# Mutating a nanobody against a GIY-YIG domain protein from Flavobacteriales

The chemical problem at this site was to pair one binder surface with a mixture of hydrophobic side chains, charged side chains and exposed backbone, spread over strands, a helix and a short tail. Covering a hydrophobic group is generally favorable, whereas covering a polar one costs it its water and calls for a new partner. The target was a GIY-YIG domain-containing protein from Flavobacteriales, and the binder was a nanobody (VHH). Nothing here was measured in the laboratory: all structures and binding effects were computational predictions.

Target sequence: MSYYVYILYSKTLDRYYIGQTQNLEERIKRHNSKHKGFTGKTNDWIILYREVFANRREAIKREKEIKNKKSRKYIEYLLSEK

Starting nanobody: QVQLQESGGGLVMTGGSLRLSCAVSGRTSNIIGAAWFRQAPGKEREFVSGMRYHNGKTYSADSVKDRFTISRDKTKNTVYLQMNSLKPEDTAVYYCAALAQGPYGRGSRIESYAYWGQGTQVTVSS

The two are predicted to dock like this:
């Protein structure tokens, strides 16, 4: 059983989005559909990054850790550094 | 399926310069970044320089950061490595690699790269 923490980017919005899911492919399709959430404002979301976890608790903890940085620079560090 | 073809390797004197090219072809719409790695005889393949396409940000290993520059010509689907002030320590096979959307993580990690070229030899002599 795999849980994913992922980072999306929209060129239209010039924004990152952090999320967590068990089914990454399905979730990305939903993000690119028109809906009321933050990601529903556009349809050009691409996935740039993911981390894999064996359990949901660890994935949620990591998702919160990344979000709580509130830092575009930290996100860009994750995309390029070890 | 994506294919990468390196060119521009060769023999160069210490202090010289060389520009490597990497032609990227095939189904390139899902490619989100590129990097150069190198492997000297008897050593592990190591990260040299990389870039992410969405923001144009580049990243280089400390050993080359002031001498090597990665760049991209989007219209030609070609990635370059400009190598200046070359040293004998830079002698290696240089590999171009492409980062695709999906499961891959950090751009400096070899495991993140799904597509690889065959390599081009760079030899720096005294």
């Amino acid at each position: 059983m795999s849980y994913y923490v992922y980072i999306l980017y929209s060129k239209t919005l010039d924004r990152y989005y952090i999320g967590q899911t068990q089914n990454l492919e399905e979730r990305i399709k939903r993000h690119n559909s028109k809906h009321k959430g933050f990601t529903g404002k556009t349809n050009d979301w691409i996935i740039l990054y993911r981390e894999v976890f064996a359990n949901r608790r660890e994935a949620i903890k990591r998702e919160k850790e990344i979000k709580n940085k509130k830092s575009r620079k930290y996100i860009e560090y994750l995309l390029s550094e070890k | 399926q994506v294919q990468l073809q390196e060119s521009g390797g060769g023999l160069v004197m210490t202090g010289g310069s060389l520009r490597l090219s990497c032609a990227v072809s095939g189904r390139t719409s899902n490619i989100i970044g590129a990097a150069w790695f190198r492997q000297a005889p008897g050593k592990e393949r190591e990260f040299v320089s990389g870039m992410r396409y969405h923001n144009g940000k580049t990243y280089s290993a400390d050993s080359v950061k002031d001498r090597f520059t990665i760049s991209r010509d989007k219209t030609k689907n070609t990635v370059y490595l400009q190598m200046n002030s070359l040293k004998p320590e830079d002698t290696a096979v240089y590999y171009c690699a492409a980062l695709a959307q999906g499961p891959y993580g950090r751009g400096s990690r070899i495991e993140s790269y799904a597509y690889w070229g065959q390599g081009t030899q760079v030899t720096v002599s005294s």

Residues are numbered sequentially along each chain, not by an antibody scheme. In the starting model, Ile32 of the binder's CDR1 lay against target Leu48. From CDR2, Arg52 and His54 met the target surface formed by Tyr9, Tyr16, Leu48 and Leu79, while Lys57 made a salt bridge with target Glu76 and Tyr59 rested on target Ser80. In CDR3, Gln101 and Pro103 followed the target strand from Ile46 to Arg50, and Arg106 and Ser108 touched target Glu81. Each step was made on the working design, meaning the best one up to that point, and was compared with it.

Step 1. Under R52N, predicted binding to the target was worse. Arg52 in the binder's CDR2 had packed against target Leu79 and hydrogen-bonded to the backbone of Leu48 and Leu79, tying the strand and the helix together. The variant could not be placed on the target with confidence. Asparagine can donate hydrogen bonds too, but it was probably too short to reach the same partners. The working design kept its arginine.

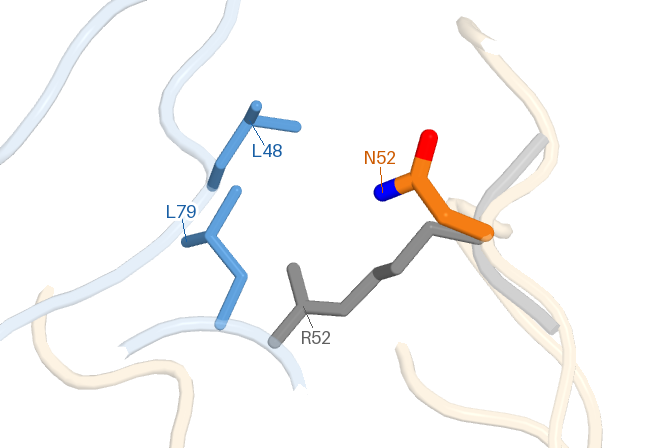
R52N laid onto the earlier design's pose near target Leu48 and Leu79, with the old side chain in gray, the new one in orange and target residues in blue. Dashes in these pictures mark polar contacts in a single prediction; the discussion ignores those that don't recur across predictions.

Step 2. Given N55V, the binder was expected to bind the target less well, and the mutation was dropped. Asn55 in CDR2 had only grazed target Tyr16 and Glu76, yet the valine variant had no reliable pose. Such light contacts did not explain the result. Perhaps the loop needed a backbone shape that asparagine adopts more easily than a β-branched residue does.

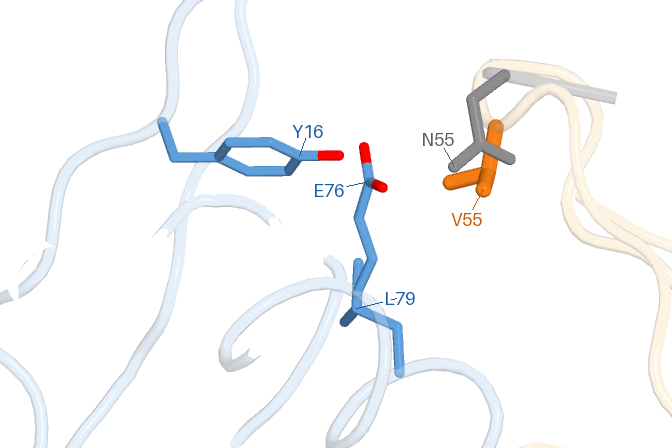
N55V with target Tyr16, Glu76 and Leu79.

Step 3. R106K was likely a wash. Arg106 in CDR3 had lain against target Glu81, with its positive charge close to that of target Arg62. Lysine preserved the packing and no longer made that close approach, and the binder's Ser108 gained a hydrogen bond to the Glu81 backbone. These apparent gains brought no clear predicted benefit, so arginine stayed.

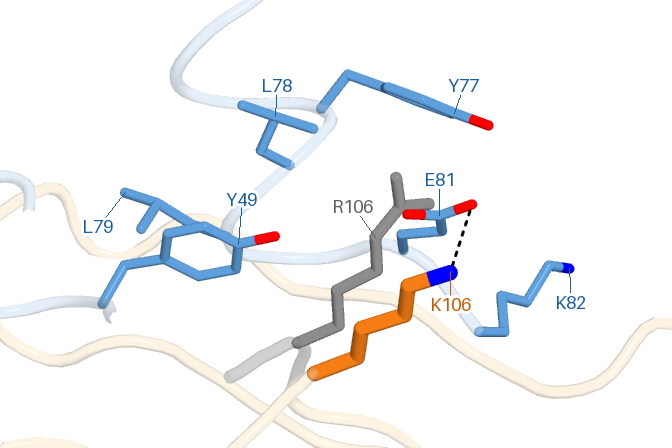
R106K with target Tyr49, Leu78, Leu79, Glu81 and Lys82.

Step 4. The Y59K variant was predicted to leave the binder less able to bind the target. Tyr59 in CDR2 had rested on target Ser80, at the end of the helix, and with lysine there the position of the binder became uncertain. A flexible, charged chain was presumably a poor substitute for a broad aromatic face, even with acidic target residues nearby. Tyrosine was retained.

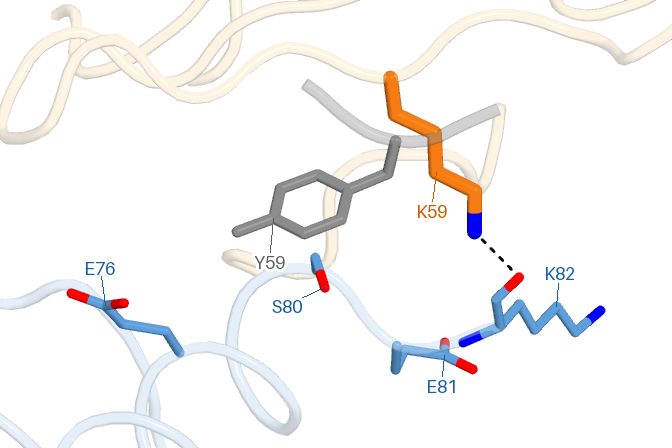
Y59K with target Glu76, Ser80, Glu81 and Lys82.

Step 5. In a word, the prediction for R52L was worse. Leucine might have suited the hydrophobic side of target Leu79, but its side chain could not replace the hydrogen bonds from the binder's Arg52 to the backbone of Leu48 and Leu79. No trustworthy complex emerged, and the mutation was set aside. Together with the asparagine result, this suggested that the position needed length and hydrogen-bond donors in the same side chain.

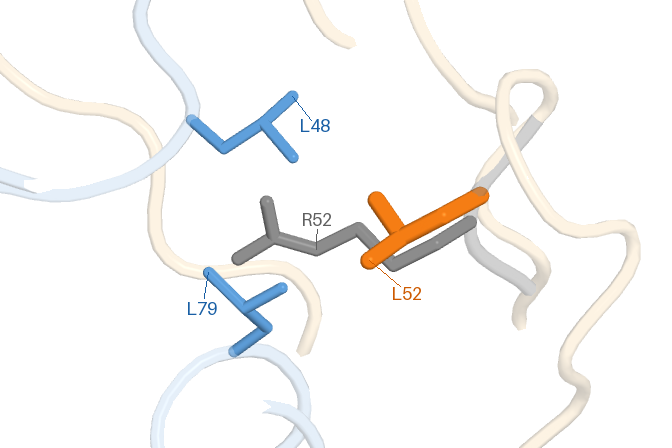
R52L with target Leu48 and Leu79.

Step 6. The S108Q variant's predicted affinity for the target increased. Ser108 in CDR3 had simply touched target Glu81. Glutamine packed against Glu81 and Lys82 and hydrogen-bonded to the backbone of Ser80, while its own main chain bonded to that of Glu81. The neighboring binder residue, Arg109, also came to rest on Lys82. A longer, neutral polar side chain seemed well suited to this tail, where it could reach exposed backbone and lie along residues of either charge. S108Q became part of the working design.

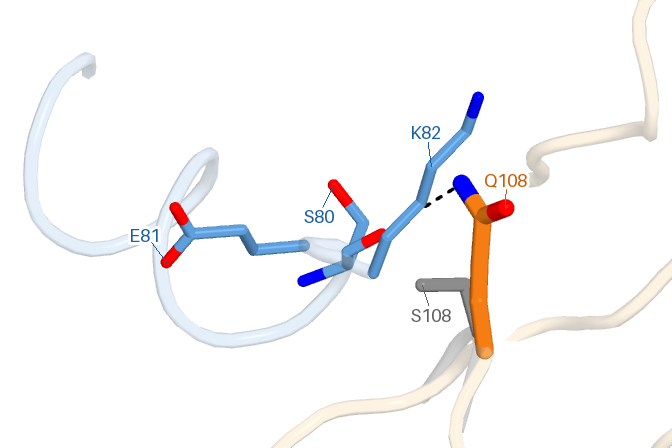
S108Q with target Ser80, Glu81 and Lys82.

Step 7. Under G102W, computed binding was far worse. Gly102 in CDR3 had made only glancing contact with target Arg50, but it sat between binder residues Gln101 and Pro103, which held the target strand. The tryptophan variant yielded no dependable pose. The likeliest reading was that the loop ran too close to the target to admit an indole ring, or needed glycine's flexibility. The mutation was discarded.

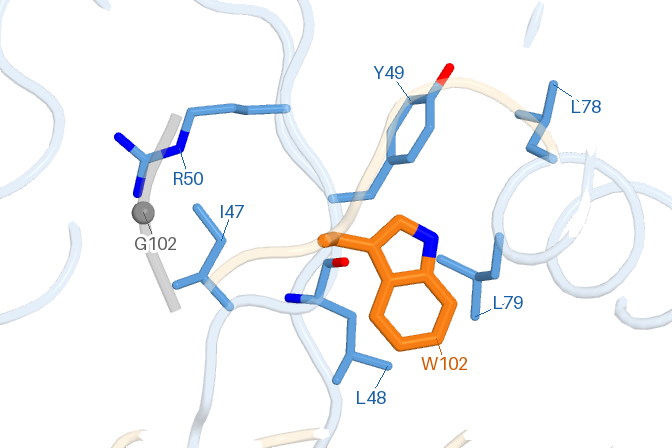
G102W laid onto the earlier design's pose, with target Ile47, Leu48, Tyr49, Arg50, Leu78 and Leu79.

Step 8. With G107D, the binder was expected to bind the target more weakly. Gly107 in CDR3 had formed a main-chain hydrogen bond with the backbone of target Leu79, which required a close approach. The aspartate variant could not be positioned with any certainty. Its side chain may have crowded that approach, and a negative charge near target Glu81 may have added to the cost. Glycine remained.

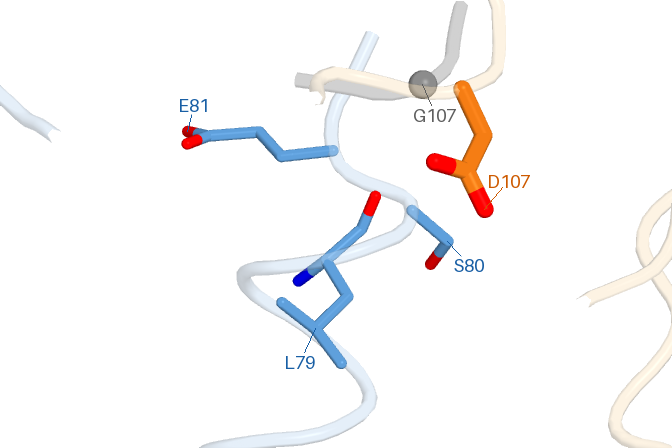
G107D with target Leu79, Ser80 and Glu81.

Step 9. G105R was likely a setback and was not kept. Gly105 in CDR3 had brushed target Tyr49, Arg50 and Leu79, and the arginine variant gave no convincing complex. The slight original contacts offered little explanation, though a long cationic side chain could have been short of room or repelled by target Arg50.

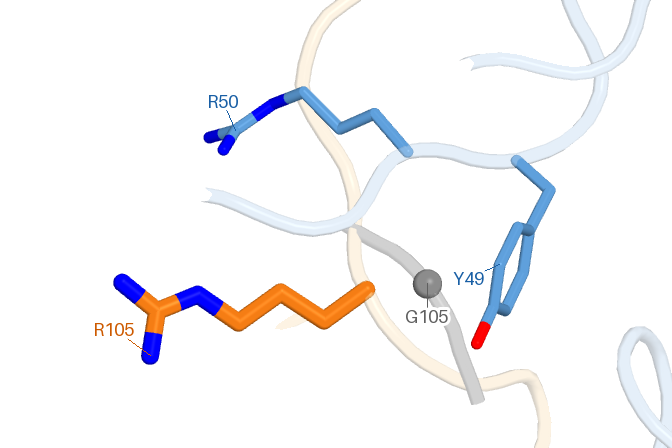
G105R with target Tyr49 and Arg50.

Step 10. R52N, now made on the design carrying Gln108, was predicted to leave the binder far less able to bind the target. The binder's Arg52 had still been packing on target Leu79 and bonding to the backbone of Leu48 and Leu79, and its replacement again left the pose unresolved. The added CDR3 contacts with the tail apparently could not compensate, so Arg52 stayed.

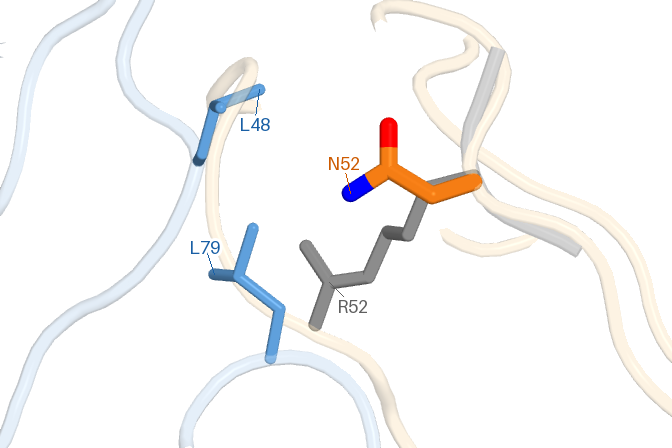
R52N laid onto the pose of the design carrying Gln108, with target Leu48 and Leu79.

Step 11. The predicted verdict on H54S was much worse. His54 in CDR2 had nestled against target Tyr9, Tyr16 and Leu48 and made a hydrogen bond to Tyr16. With serine, no credible binding arrangement was found. An imidazole offers a flat surface for packing as well as polar nitrogens, and serine's small hydroxyl-bearing side chain probably could neither fill the space nor reach the tyrosine. Histidine was kept.

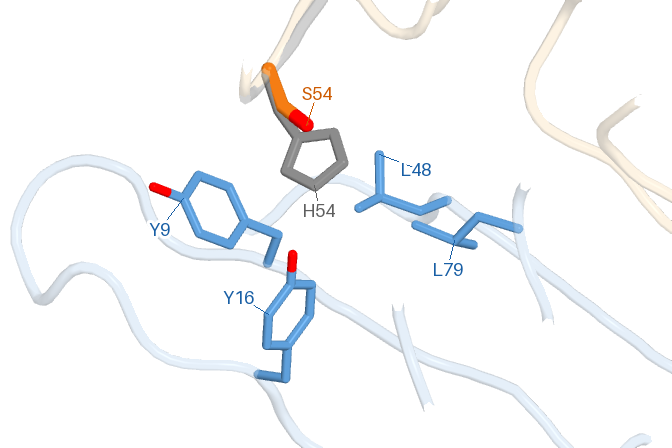
H54S laid onto the earlier design's pose, with target Tyr9, Tyr16, Leu48 and Leu79.

Step 12. The K57L variant's computed affinity for the target rose. Lys57 in CDR2 had formed a salt bridge with target Glu76 in the starting model, but in the working design it scarcely touched that residue. Leucine packed against Glu76, presumably along the nonpolar stem of the side chain. An exposed ion pair competes with water and is often worth little, which may be why a compact hydrophobic contact served better. K57L was carried forward alongside S108Q.

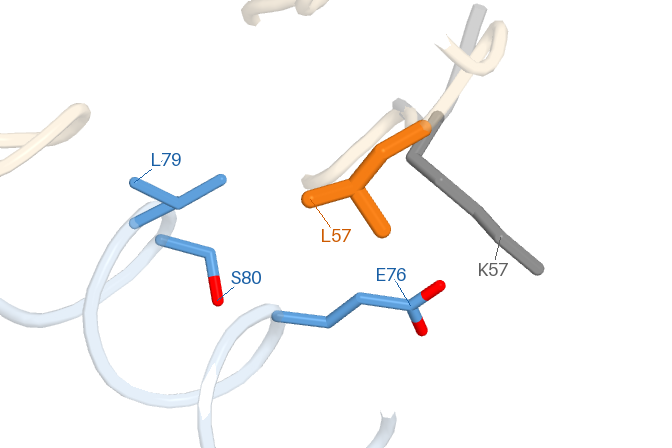
K57L with target Glu76, Leu79 and Ser80.

Step 13. Under Y104A, predicted binding to the target was far better. Despite its size, Tyr104 in CDR3 had barely met target Arg50. With alanine, the main chain at this position hydrogen-bonded to the Arg50 backbone, while the binder's Pro103 gave up its backbone hydrogen bond to that residue. Further along the loop, Arg106 gained packing on target Tyr49, and Arg109 gained a hydrogen bond to the backbone of target Lys82. Removing the ring seemed to let CDR3 settle more closely against both strand and tail. Y104A joined the working design.

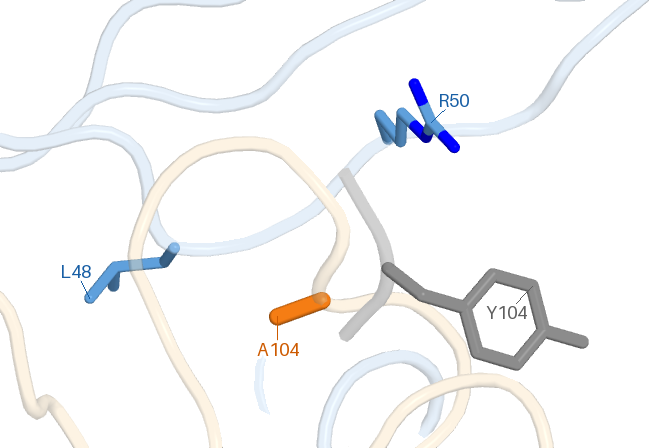
Y104A with target Leu48 and Arg50.

Step 14. Given R106Q, the binder was expected to bind the target about as well as before. By now its Arg106 packed on target Tyr49, Glu81 and Lys82 and formed a salt bridge with Glu81, though it remained near the like charge of Arg62. Glutamine kept the packing on Tyr49 and Glu81 and removed the repulsion. However, the salt bridge and the Lys82 packing disappeared, as did the bond from binder Arg109 to the Lys82 backbone. Gains and losses may have canceled, and the working design was unchanged.

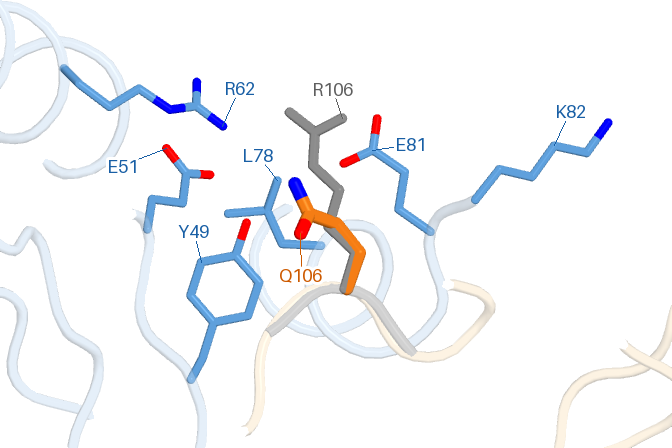
R106Q with target Tyr49, Arg62, Glu81 and Lys82.

Step 15. G107S was likely a step backward. In the working design, the binder's Gly107 made main-chain hydrogen bonds to target Leu79 and Glu81. Serine kept the Leu79 bond and added a side-chain bond to the same residue's backbone, but lost the one to Glu81. Binder Arg106 exchanged its packing on Lys82 for hydrogen bonds to Tyr49 and the Lys82 backbone. In CDR2, Arg52 lost its bond to the Leu79 backbone, and Asn55 lost one it had acquired with Glu76. Even a small side chain appeared to disturb the fit across both loops, so glycine was retained.

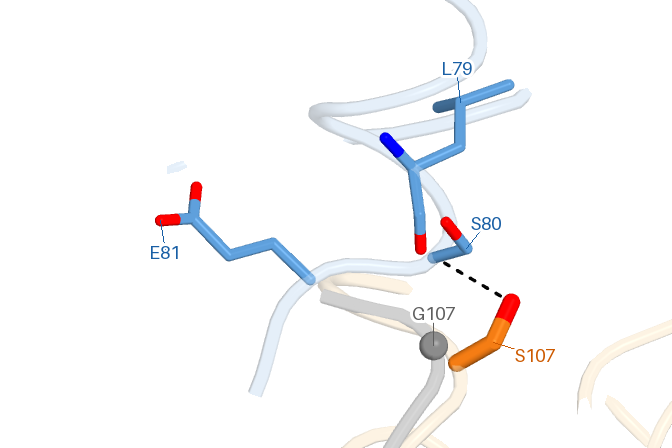
G107S with target Leu79, Ser80 and Glu81.

Step 16. The G107Q variant was also predicted to be less able to bind the target, and it was not adopted. Glutamine preserved the main-chain bond to target Leu79 and packed on Ser80, and binder Arg106 again found hydrogen bonds to Tyr49 and the Lys82 backbone. Against that, positions 107 and 108 of the binder both lost their main-chain bonds to Glu81, Arg106 lost its salt bridge, and Asn55 lost its bond to Glu76. Since acidic, small polar and long polar replacements had all fared worse, the trouble was probably having a side chain here at all.

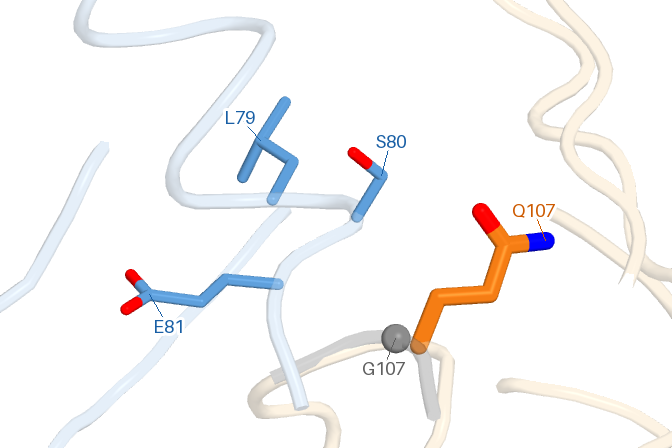
G107Q with target Leu79, Ser80 and Glu81.

Step 17. Put briefly, the prediction for A104W was far worse. The binder's Ala104 had been bonded backbone to backbone with target Arg50, whereas tryptophan only skimmed that residue, much as tyrosine had. The packing of Arg106 on target Tyr49 and the bond from Arg109 to the Lys82 backbone, both gained with alanine, vanished. This supported the inference that a bulky ring here kept CDR3 from seating properly. Alanine stayed.

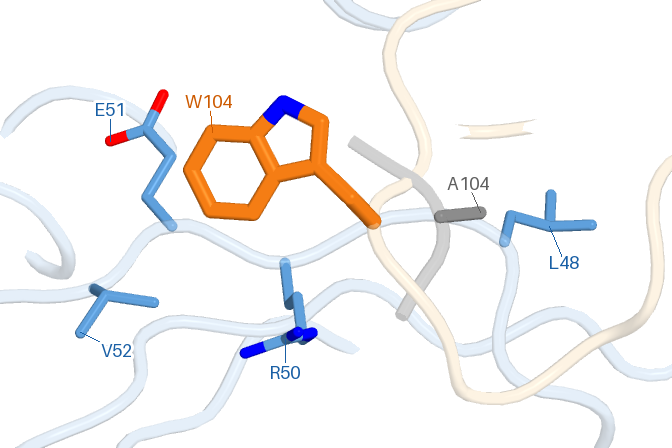
A104W with target Leu48, Arg50, Glu51 and Val52.

The best design overall was K57L/Y104A/S108Q. It was predicted to bind far better than the starting nanobody, and its interface was modeled with confidence.

Final nanobody: QVQLQESGGGLVMTGGSLRLSCAVSGRTSNIIGAAWFRQAPGKEREFVSGMRYHNGLTYSADSVKDRFTISRDKTKNTVYLQMNSLKPEDTAVYYCAALAQGPAGRGQRIESYAYWGQGTQVTVSS

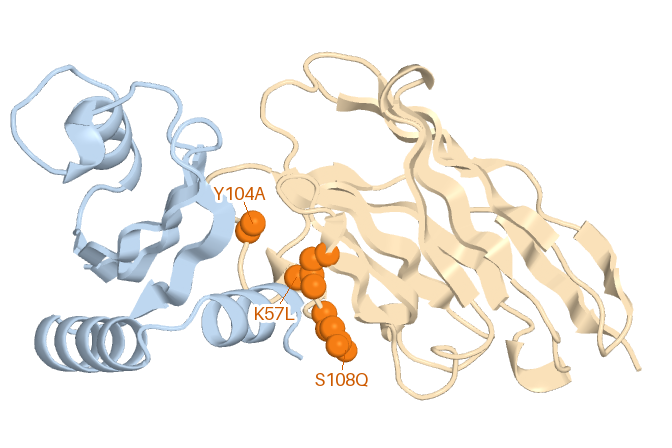
The whole final complex, with the target in pale blue, the binder in pale orange and the side chains changed by K57L/Y104A/S108Q as orange spheres.

For this target, the predictions favored a binder anchored through CDR2. That meant the long hydrogen-bond donor Arg52 reaching the backbone of target Leu48 and Leu79, and the polar ring of His54 lying against Tyr9, Tyr16 and Leu48. Around them, asparagine was preferred to valine at binder position 55, leucine to lysine at 57, and tyrosine to lysine at 59. Binder Ile32 and Gln101 also contacted the target strand, but were never varied.

In CDR3, the predictions favored letting the main chain approach the target's exposed backbone, with alanine at 104 beside target Arg50, glycine at 107 beside Leu79 and Glu81, and glycine left in place at 102 and 105. Glutamine at 108 supplied the polar reach to the target's Ser80, Glu81 and Lys82, helped by binder Arg109. Position 106 was tolerant, with lysine and glutamine each about matching arginine. The changes to avoid, on these predictions, were shortening the side chains at 52 or 54, putting bulk at 102, 104 or 105, and adding a side chain at 107.